# Side-chain edits in a minibinder against a Leptospira Ser/Thr phosphatase family protein

Target sequence: MRILAVGDIHGRNIWKKINFDDYDKLIFLGDYLDSHRLSNQEILFNLEELVNLQNKRSNVEFLIGNHDLQYTDEDFAFLVSGFRESYQKEASELLTLLKWKFAVEIDEVLYTHAGLLNEFYKSITNIHQNIADTINQLGFSEPGIFLITIHPMRGGESEASSSIWCDFRELVMEKEPIPINQVFGHSAREGGMIDWKKGYWRICIDVLTKFNHAYEILDGKEPNVISL

Starting binder sequence: MRYRLLMYLIKFIEKRIKKYGFKDLDKSTRDMFKELKRKAKKRKKDDDDGEELFKQAKDLLKIIFRYMRKRNRKKRR

Predicted complex (target, then binder):
Amino acid sequence: MRILAVGDIHGRNIWKKINFDDYDKLIFLGDYLDSHRLSNQEILFNLEELVNLQNKRSNVEFLIGNHDLQYTDEDFAFLVSGFRESYQKEASELLTLLKWKFAVEIDEVLYTHAGLLNEFYKSITNIHQNIADTINQLGFSEPGIFLITIHPMRGGESEASSSIWCDFRELVMEKEPIPINQVFGHSAREGGMIDWKKGYWRICIDVLTKFNHAYEILDGKEPNVISL
Amino acid sequence: MRYRLLMYLIKFIEKRIKKYGFKDLDKSTRDMFKELKRKAKKRKKDDDDGEELFKQAKDLLKIIFRYMRKRNRKKRR
Repeated sequence: MRILAVGDIHGRNIWKKINFDDYDKLIFLGDYLDSHRLSNQEILFNLEELVNLQNKRSNVEFLIGNHDLQYTDEDFAFLVSGFRESYQKEASELLTLLKWKFAVEIDEVLYTHAGLLNEFYKSITNIHQNIADTINQLGFSEPGIFLITIHPMRGGESEASSSIWCDFRELVMEKEPIPINQVFGHSAREGGMIDWKKGYWRICIDVLTKFNHAYEILDGKEPNVISL
Repeated sequence: MRYRLLMYLIKFIEKRIKKYGFKDLDKSTRDMFKELKRKAKKRKKDDDDGEELFKQAKDLLKIIFRYMRKRNRKKRR
């Protein structure tokens, strides 16, 4: 399949430049909410437009980011930096309309918000097949575990971060990776950054702070940059 | 399997209590955790009673969330 992956949005509207008909599927990697610069109205309007996009097209997938998940449950409020109490209710309502999930798997490529560490995966399951389905089932049943499992690099106390908190450096330092190619964001970069380990590539594409770039994955092969 | 997830939750709660200090949580919460940990250590992986322990672990986790939320909100002021 021809896939376009889009990194952390944080209220930015550059995704409107995408020609959606050029791709078999588009995957938004999460973090639609929270920004250092944009107003509540700008962020909420952009998320509403993404809900509208979902309703117009059958070829768009939405992943949940750590900034988003904190708005899905009152118990999660303020667990991620940048939480905005001033739009908490509106963000929560819009997220109930967005058909988000924790992971997508296409052409033997795994898409998550932040990347999936083998140590985290093995700590919560012994299932080795259908990794994305397993992560989604566990994430929907126990989202709190995903939100609070944070390595010290990101301010937590866990030995390995969850798939919505993982720092790219954790993946680079990992000795025994999950044997699957991965696409994720969360770790801000000045360009797509790829790491190869034991025959599997893992790419971080959280680049929209600096570049209007998205990444094409064709038939599960190594990604190509697309200028928007 | 719920037993693997139960043991994960127990380890997480223990690390959070240790990080925030046992003294910052009320005695009843600390006693609940000590009892849960003891019961879980007596269980085997294939034990069917894990449902009750898992529910107790989730109840403790909710208390920990409330503490973390209040602390994080206070830090931003």

All structures and binding outcomes described here came from computed models rather than measurements.

## 1. F65K and R69N

The F65K/R69N variant was predicted to bind more loosely than its parent, the starting design. In the binder's third helix, Phe65 had rested against the target's Phe76, Leu79, Gly144 and Ile148, while Arg69 paired with Asp75 and hydrogen-bonded to the Glu74 backbone. The variant could not be placed reliably. Putting a charge on a hydrophobic patch and removing a salt bridge were both plausible costs.

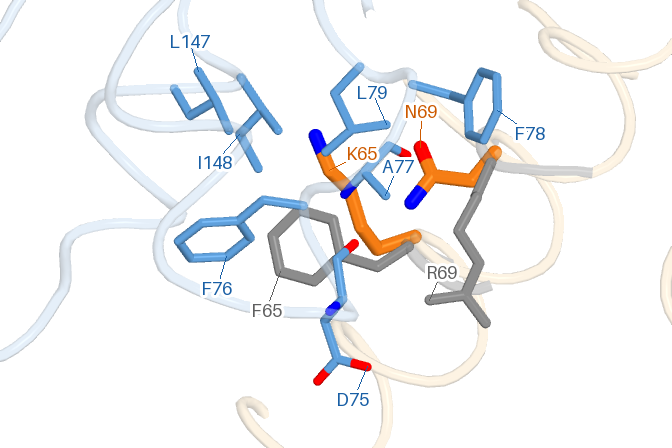
F65K and R69N overlaid on the parent's pose near target Asp75, Phe76, Leu79 and Ile148, with old side chains gray, new ones orange and target residues blue. Only one of the repeated predictions is pictured each time, with dashes for its possible hydrogen bonds; a bond that most other predictions lack is treated as absent in the text.

## 2. K15I and L61F

Carrying K15I and L61F, the binder was expected to be weaker than the parent. Its Lys15, in the first helix, had only grazed target Glu157, and its Leu61, in the third, had grazed target Ile148. Such marginal contacts did not explain the result, and the variant's position was too uncertain to reveal more.

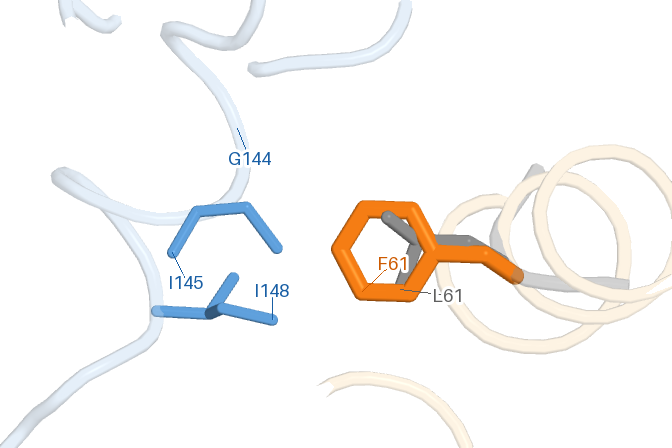
L61F beside target Gly144, Ile145 and Ile148.

## 3. L9M and F65H

Together, L9M and F65H reduced predicted binding relative to the parent. Binder Leu9, in the first helix, had leaned on target Ile145, and binder Phe65 had covered the neighbouring hydrophobic patch. No dependable complex emerged. Histidine kept a ring but added polarity, which may have suited that patch poorly, although the more flexible methionine could also have contributed.

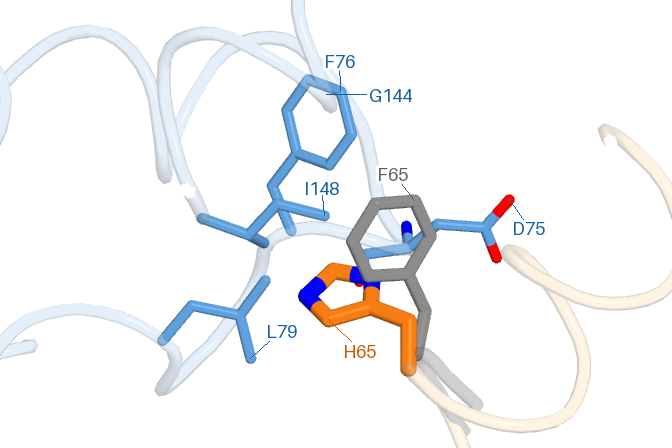
F65H overlaid on the parent's pose among target Phe76, Leu79 and Ile148.

## 4. R4L and N72L

In the model, R4L and N72L made the binder less adherent than the parent. Near opposite ends of the binder, Arg4 had hydrogen-bonded to the backbone of target Lys122, and Asn72 to that of target Phe78. Leucine side chains could form neither bond, and the variant's placement was uncertain. The paired edits did not show whether both bonds mattered.

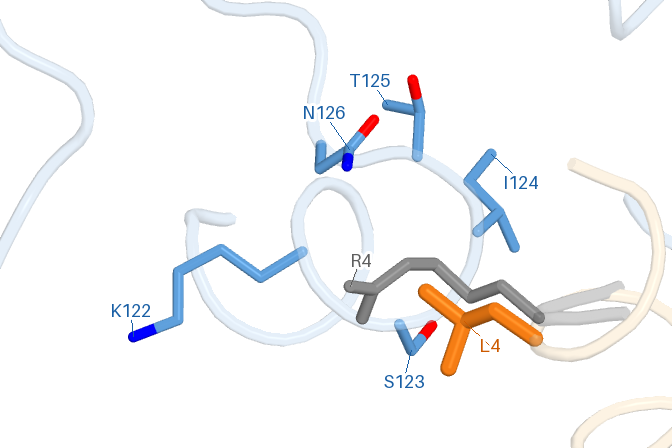
R4L overlaid on the parent's pose near target Lys122, Ser123 and Ile124.

## 5. R4Y and L5H

Between the R4Y/L5H variant and the parent, the prediction was that the variant bound more weakly. Binder Arg4 had lain along target Ser123 to Thr125, and binder Leu5 against target Ile124, Glu142 and Ile145. The new rings had no trustworthy arrangement on the target. Losing the positive charge, or setting polar histidine between isoleucines, might have been responsible.

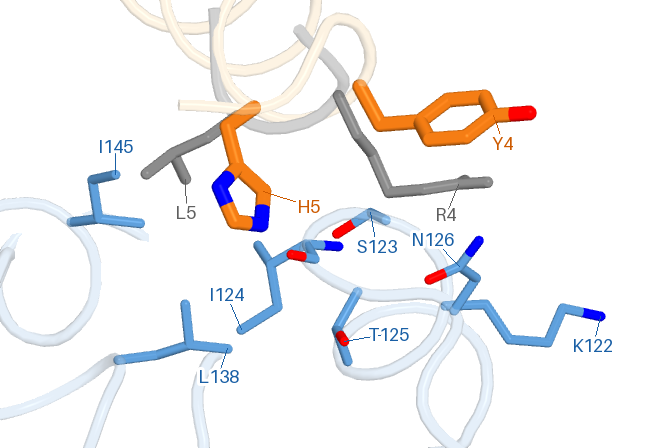
R4Y and L5H overlaid on the parent's pose near target Ser123, Ile124 and Ile145.

## 6. L5T and R69I

L5T with R69I was flagged in the calculation as probably looser than the parent, and its binding mode was unresolved. Threonine offered less hydrophobic surface than binder Leu5 had presented to target Ile124 and Ile145. Isoleucine could not reproduce the salt bridge from binder Arg69 to target Asp75. Both residues were also β-branched, a shape generally less favorable in helices.

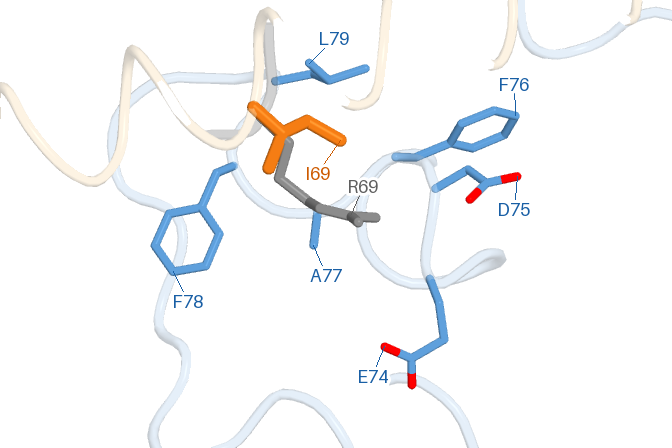
R69I overlaid on the parent's pose near target Glu74, Asp75 and Phe78.

## 7. F65I and R69E

With F65I and R69E, the design was predicted to be a weaker binder than the parent, and no convincing complex formed. Binder position 65 stayed hydrophobic, but position 69 now brought a negative charge to where arginine had engaged the target's acidic Glu74 and Asp75. Repulsion was a likely explanation, though the isoleucine's effect could not be separated.

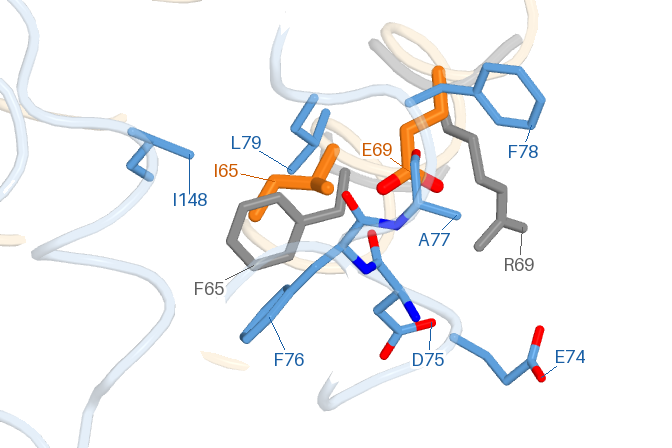
F65I and R69E overlaid on the parent's pose near target Glu74, Asp75, Phe76 and Ile148.

## 8. K62R and F65L

The K62R/F65L variant improved predicted binding over the parent. Binder Lys62 had only brushed target Asp75, whereas Arg62 formed salt bridges with both Asp73 and Asp75, and binder Arg66 also came against Asp75. Leu65 retained contact with target Phe76 and Ile148 but gave up Leu79 and Gly144, so an aromatic ring was not required there. Arginine's broad charged group probably suited the clustered carboxylates, although neither edit was tested alone. This variant became the parent.

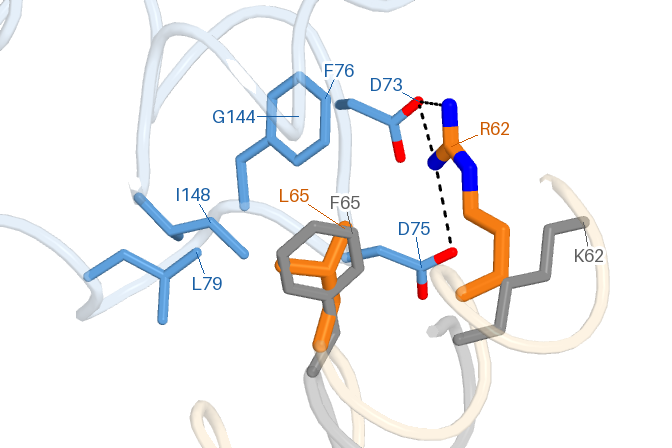
K62R and F65L beside target Asp73, Asp75, Phe76 and Ile148.

## 9. R66K and M68I

R66K and M68I left the modelled binder less adherent than the parent. In the third helix, Arg66 had formed a salt bridge with target Asp75, but Lys66 made no lasting contact. Binder Ile68 touched target Leu79 just as methionine had. Binder Leu61 gained contact with target Ile148, while the bridges from binder Arg62 to target Asp73 and binder Arg16 to target Glu157 disappeared. The pattern suggested that a positive charge alone did not replace arginine here.

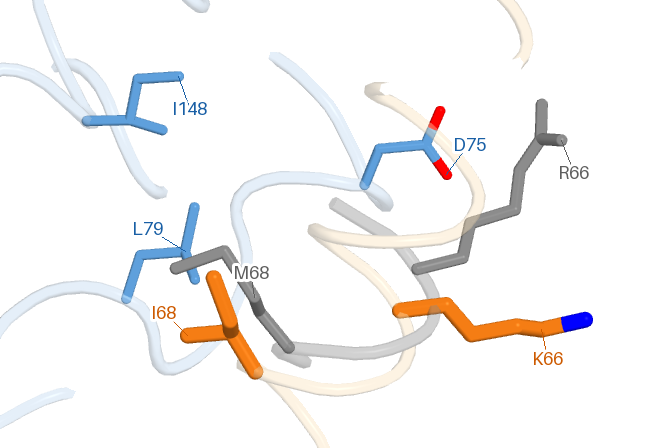
R66K and M68I near target Asp75, Leu79 and Ile148.

## 10. L5E and L9I

Set against the parent, the L5E/L9I variant was predicted to bind far more weakly. Binder Leu5 had contacted target Ile124 and Glu142, and binder Leu9 had contacted target Ile145. The variant lacked a credible placement. Glutamate would have put a negative charge beside both a hydrophobic side chain and another acid, a likely penalty to which the altered branching at position 9 may have added.

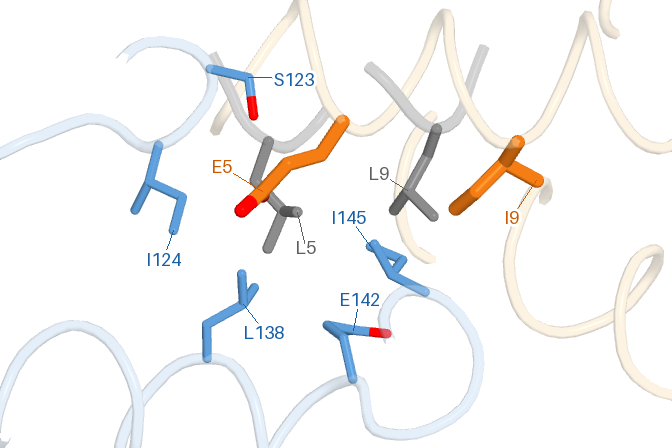
L5E and L9I near target Ile124, Glu142 and Ile145.

## 11. K55L and K58M

K55L with K58M was computed to be much tighter than the parent. In the third helix, neither Lys55 nor Leu55 held a persistent target contact. Met58 gave up the lysine's salt bridge to target Glu142 but lay against both Glu142 and Ile145. Binder Phe54 also reached target Ile145, Leu61 reached Ile148 and Lys15 reached Glu157, while binder Arg4 lost most of its contacts. Better hydrophobic coverage apparently outweighed these losses, though an indirect contribution from Leu55 remained possible. Both edits were carried forward.

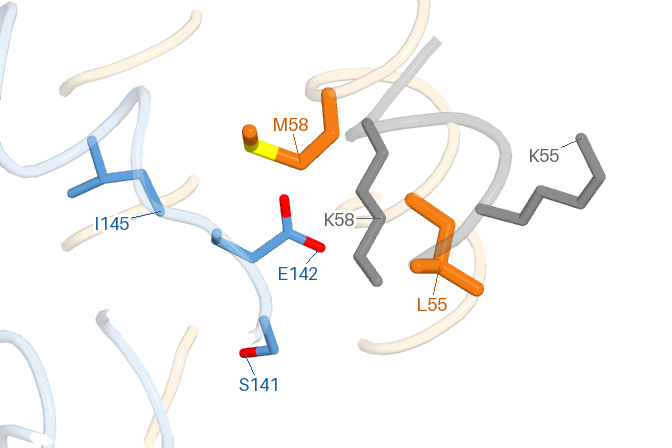
K55L and K58M near target Ser141, Glu142 and Ile145.

## 12. L5I and F54W

Carrying L5I and F54W, the binder was predicted to be about as strong as the parent. Binder Ile5 kept the leucine's contact with target Ile145 and added Ser123 and Ile124. Binder Trp54 kept the phenylalanine's contact with Ile145 but lost Glu142. These hydrophobic exchanges may have been individually neutral or may have offset each other. The parent was retained.

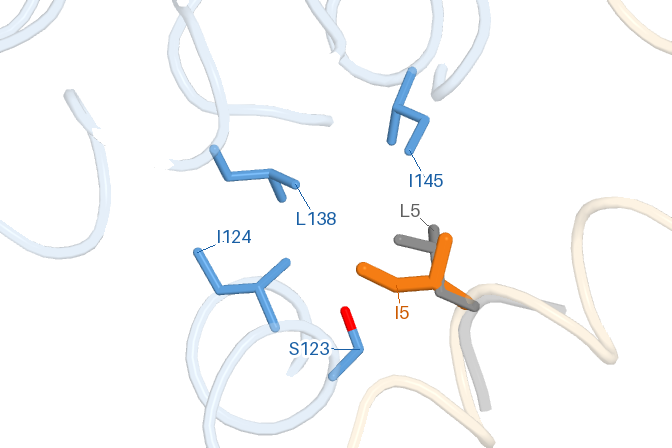
L5I beside target Ser123, Ile124 and Ile145.

## 13. R4K and N72V

The R4K/N72V variant strengthened predicted binding relative to the parent. Binder Arg4 had by now touched only target Ser123, whereas Lys4 formed a salt bridge with target Glu119. Val72 stayed against target Phe78 without the asparagine's backbone hydrogen bond, which was evidently dispensable in this setting. Binder Arg73 gained bonds to target Glu74 and Gln88, and binder Tyr8 reached target Glu157. The new charge pair and a nonpolar neighbour for Phe78 could each have helped. This variant became the parent.

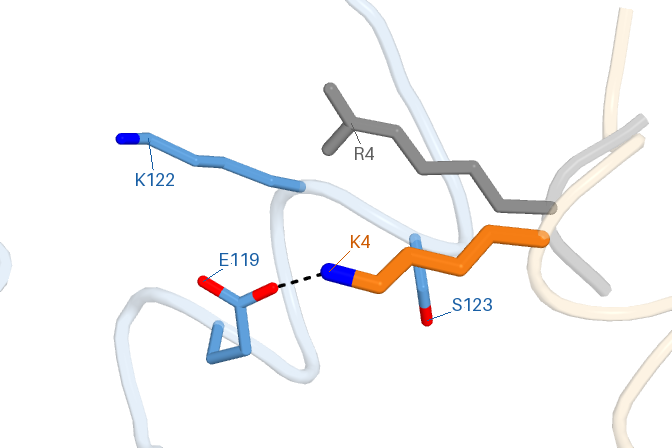
R4K near target Glu119, Lys122 and Ser123.

## 14. R2F and Y8S

R2F and Y8S lowered the binder's modelled affinity below the parent's. Binder position 2, in the N-terminal loop, met the target only lightly with either side chain. Binder Tyr8, however, had hydrogen-bonded to the backbone of target Ile148 and lain across Ile148, Thr149, Glu157 and Ser158. Ser8 merely skimmed Ser158, and the hydrogen bond from binder Lys11 to the target's Glu157 backbone was also lost. Removal of the tyrosine's bulk and reach was the likelier cause.

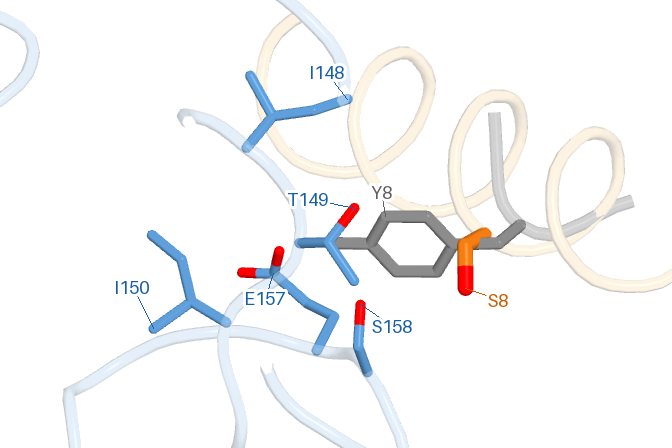
Y8S among target Ile148, Thr149, Glu157 and Ser158.

## 15. K4Q and L9R

Compared with the parent, the K4Q/L9R variant was expected to bind far more weakly, and it could not be positioned with confidence. Neutral glutamine could not preserve the salt bridge from binder Lys4 to target Glu119. Binder Leu9 had made only slight contact with target Ile148, but arginine would have introduced a bulky charge beside that hydrophobic surface. Either change could have been costly.

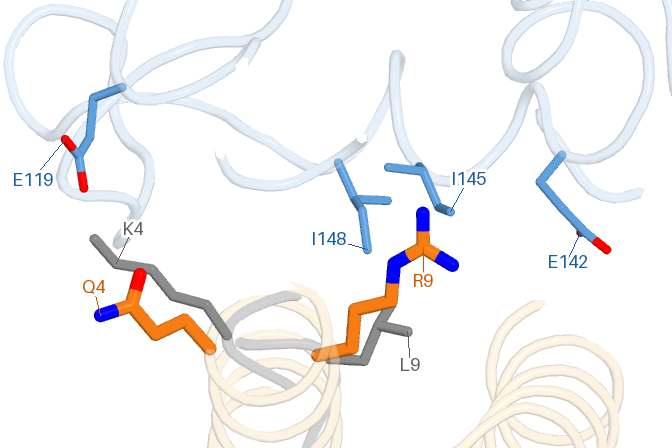
K4Q and L9R overlaid on the parent's pose near target Glu119, Ile145 and Ile148.

## 16. F12L and R76E

F12L with R76E was predicted to be much looser than the parent. Phe12, in the binder's first helix, had rested on target Ile148, and Arg76, at the end of its third, on target Phe78. No reliable complex was obtained. Leucine may have covered Ile148 less well, while glutamate reversed a charge on a helix facing an acidic region of the target.

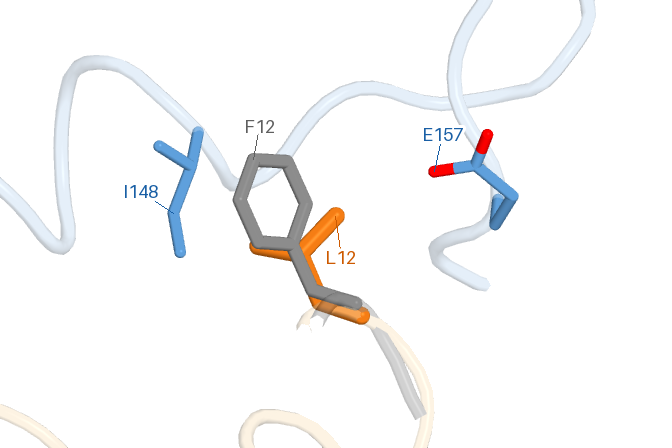
F12L overlaid on the parent's pose near target Ile148 and Glu157.

## 17. F12M and V72Q

With F12M and V72Q, the design was predicted to be a far weaker binder than the parent. Binder Met12 still touched target Ile148 and added Ile145, and binder Gln72 remained against target Phe78, but the binder as a whole shifted. Its Lys4 traded target Glu119 for contacts with Lys122, Ser123 and Asn126, its Leu5 left Ile145, and its Tyr8 lost the hydrogen bond to Ile148. The rigid ring of Phe12 may have helped seat the first helix, although the polar Gln72 could also have disturbed the fit.

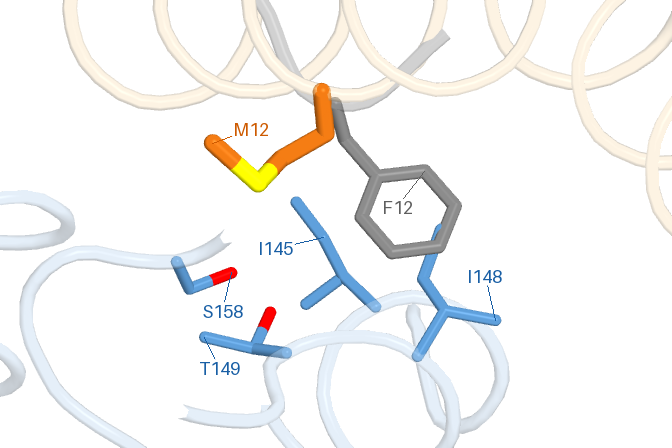
F12M near target Ile145, Ile148, Thr149 and Ser158, with the parent overlaid on the variant's pose.

## The final design and the target's preferences

The best design was variant 13, which carried R4K, K55L, K58M, K62R, F65L and N72V. It had a confidently modelled interface and was predicted to bind far better than the starting design.

Final binder sequence: MRYKLLMYLIKFIEKRIKKYGFKDLDKSTRDMFKELKRKAKKRKKDDDDGEELFLQAMDLLRIILRYMRKRVRKKRR

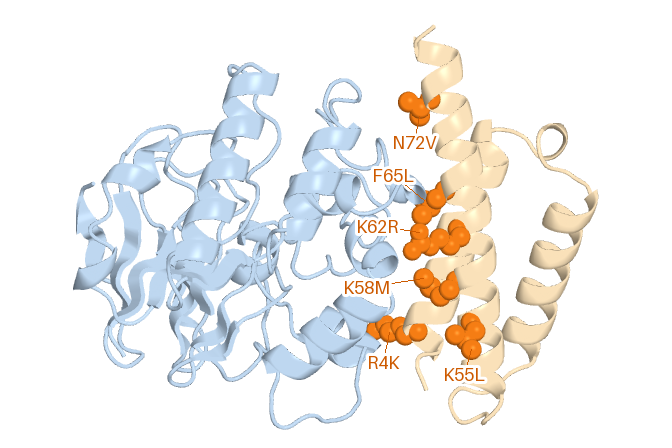
The whole final complex, with the target pale blue, the binder pale orange and side chains that differ from the start shown as orange spheres.

The predictions favored hydrophobic coverage of the target's Ile145, Ile148, Phe76 and Leu79. The binder supplied this through Leu5, Phe12, Phe54, Met58, Leu61 and Leu65, with Tyr8 adding a broad ring and a backbone hydrogen bond, and Val72 meeting target Phe78.

Around that surface, the predictions favored positive charge. Binder Arg62, Arg66, Arg69 and Arg73 engaged the target's acidic Asp73, Glu74, Asp75 and Glu85, while binder Lys4 paired with target Glu119, and binder Lys15 and Arg16 with target Glu157. The exception was target Glu142, where the largest predicted gain accompanied the exchange of a salt bridge for hydrophobic contact.

The predictions disfavored variants with polar or charged residues at binder positions 5 and 65, without a positive charge at 4, without arginine at 66 or 69, without the aromatic rings at 8 or 12, or with Leu9 replaced. Because every variant combined two edits, these preferences remained inferences about the individual positions.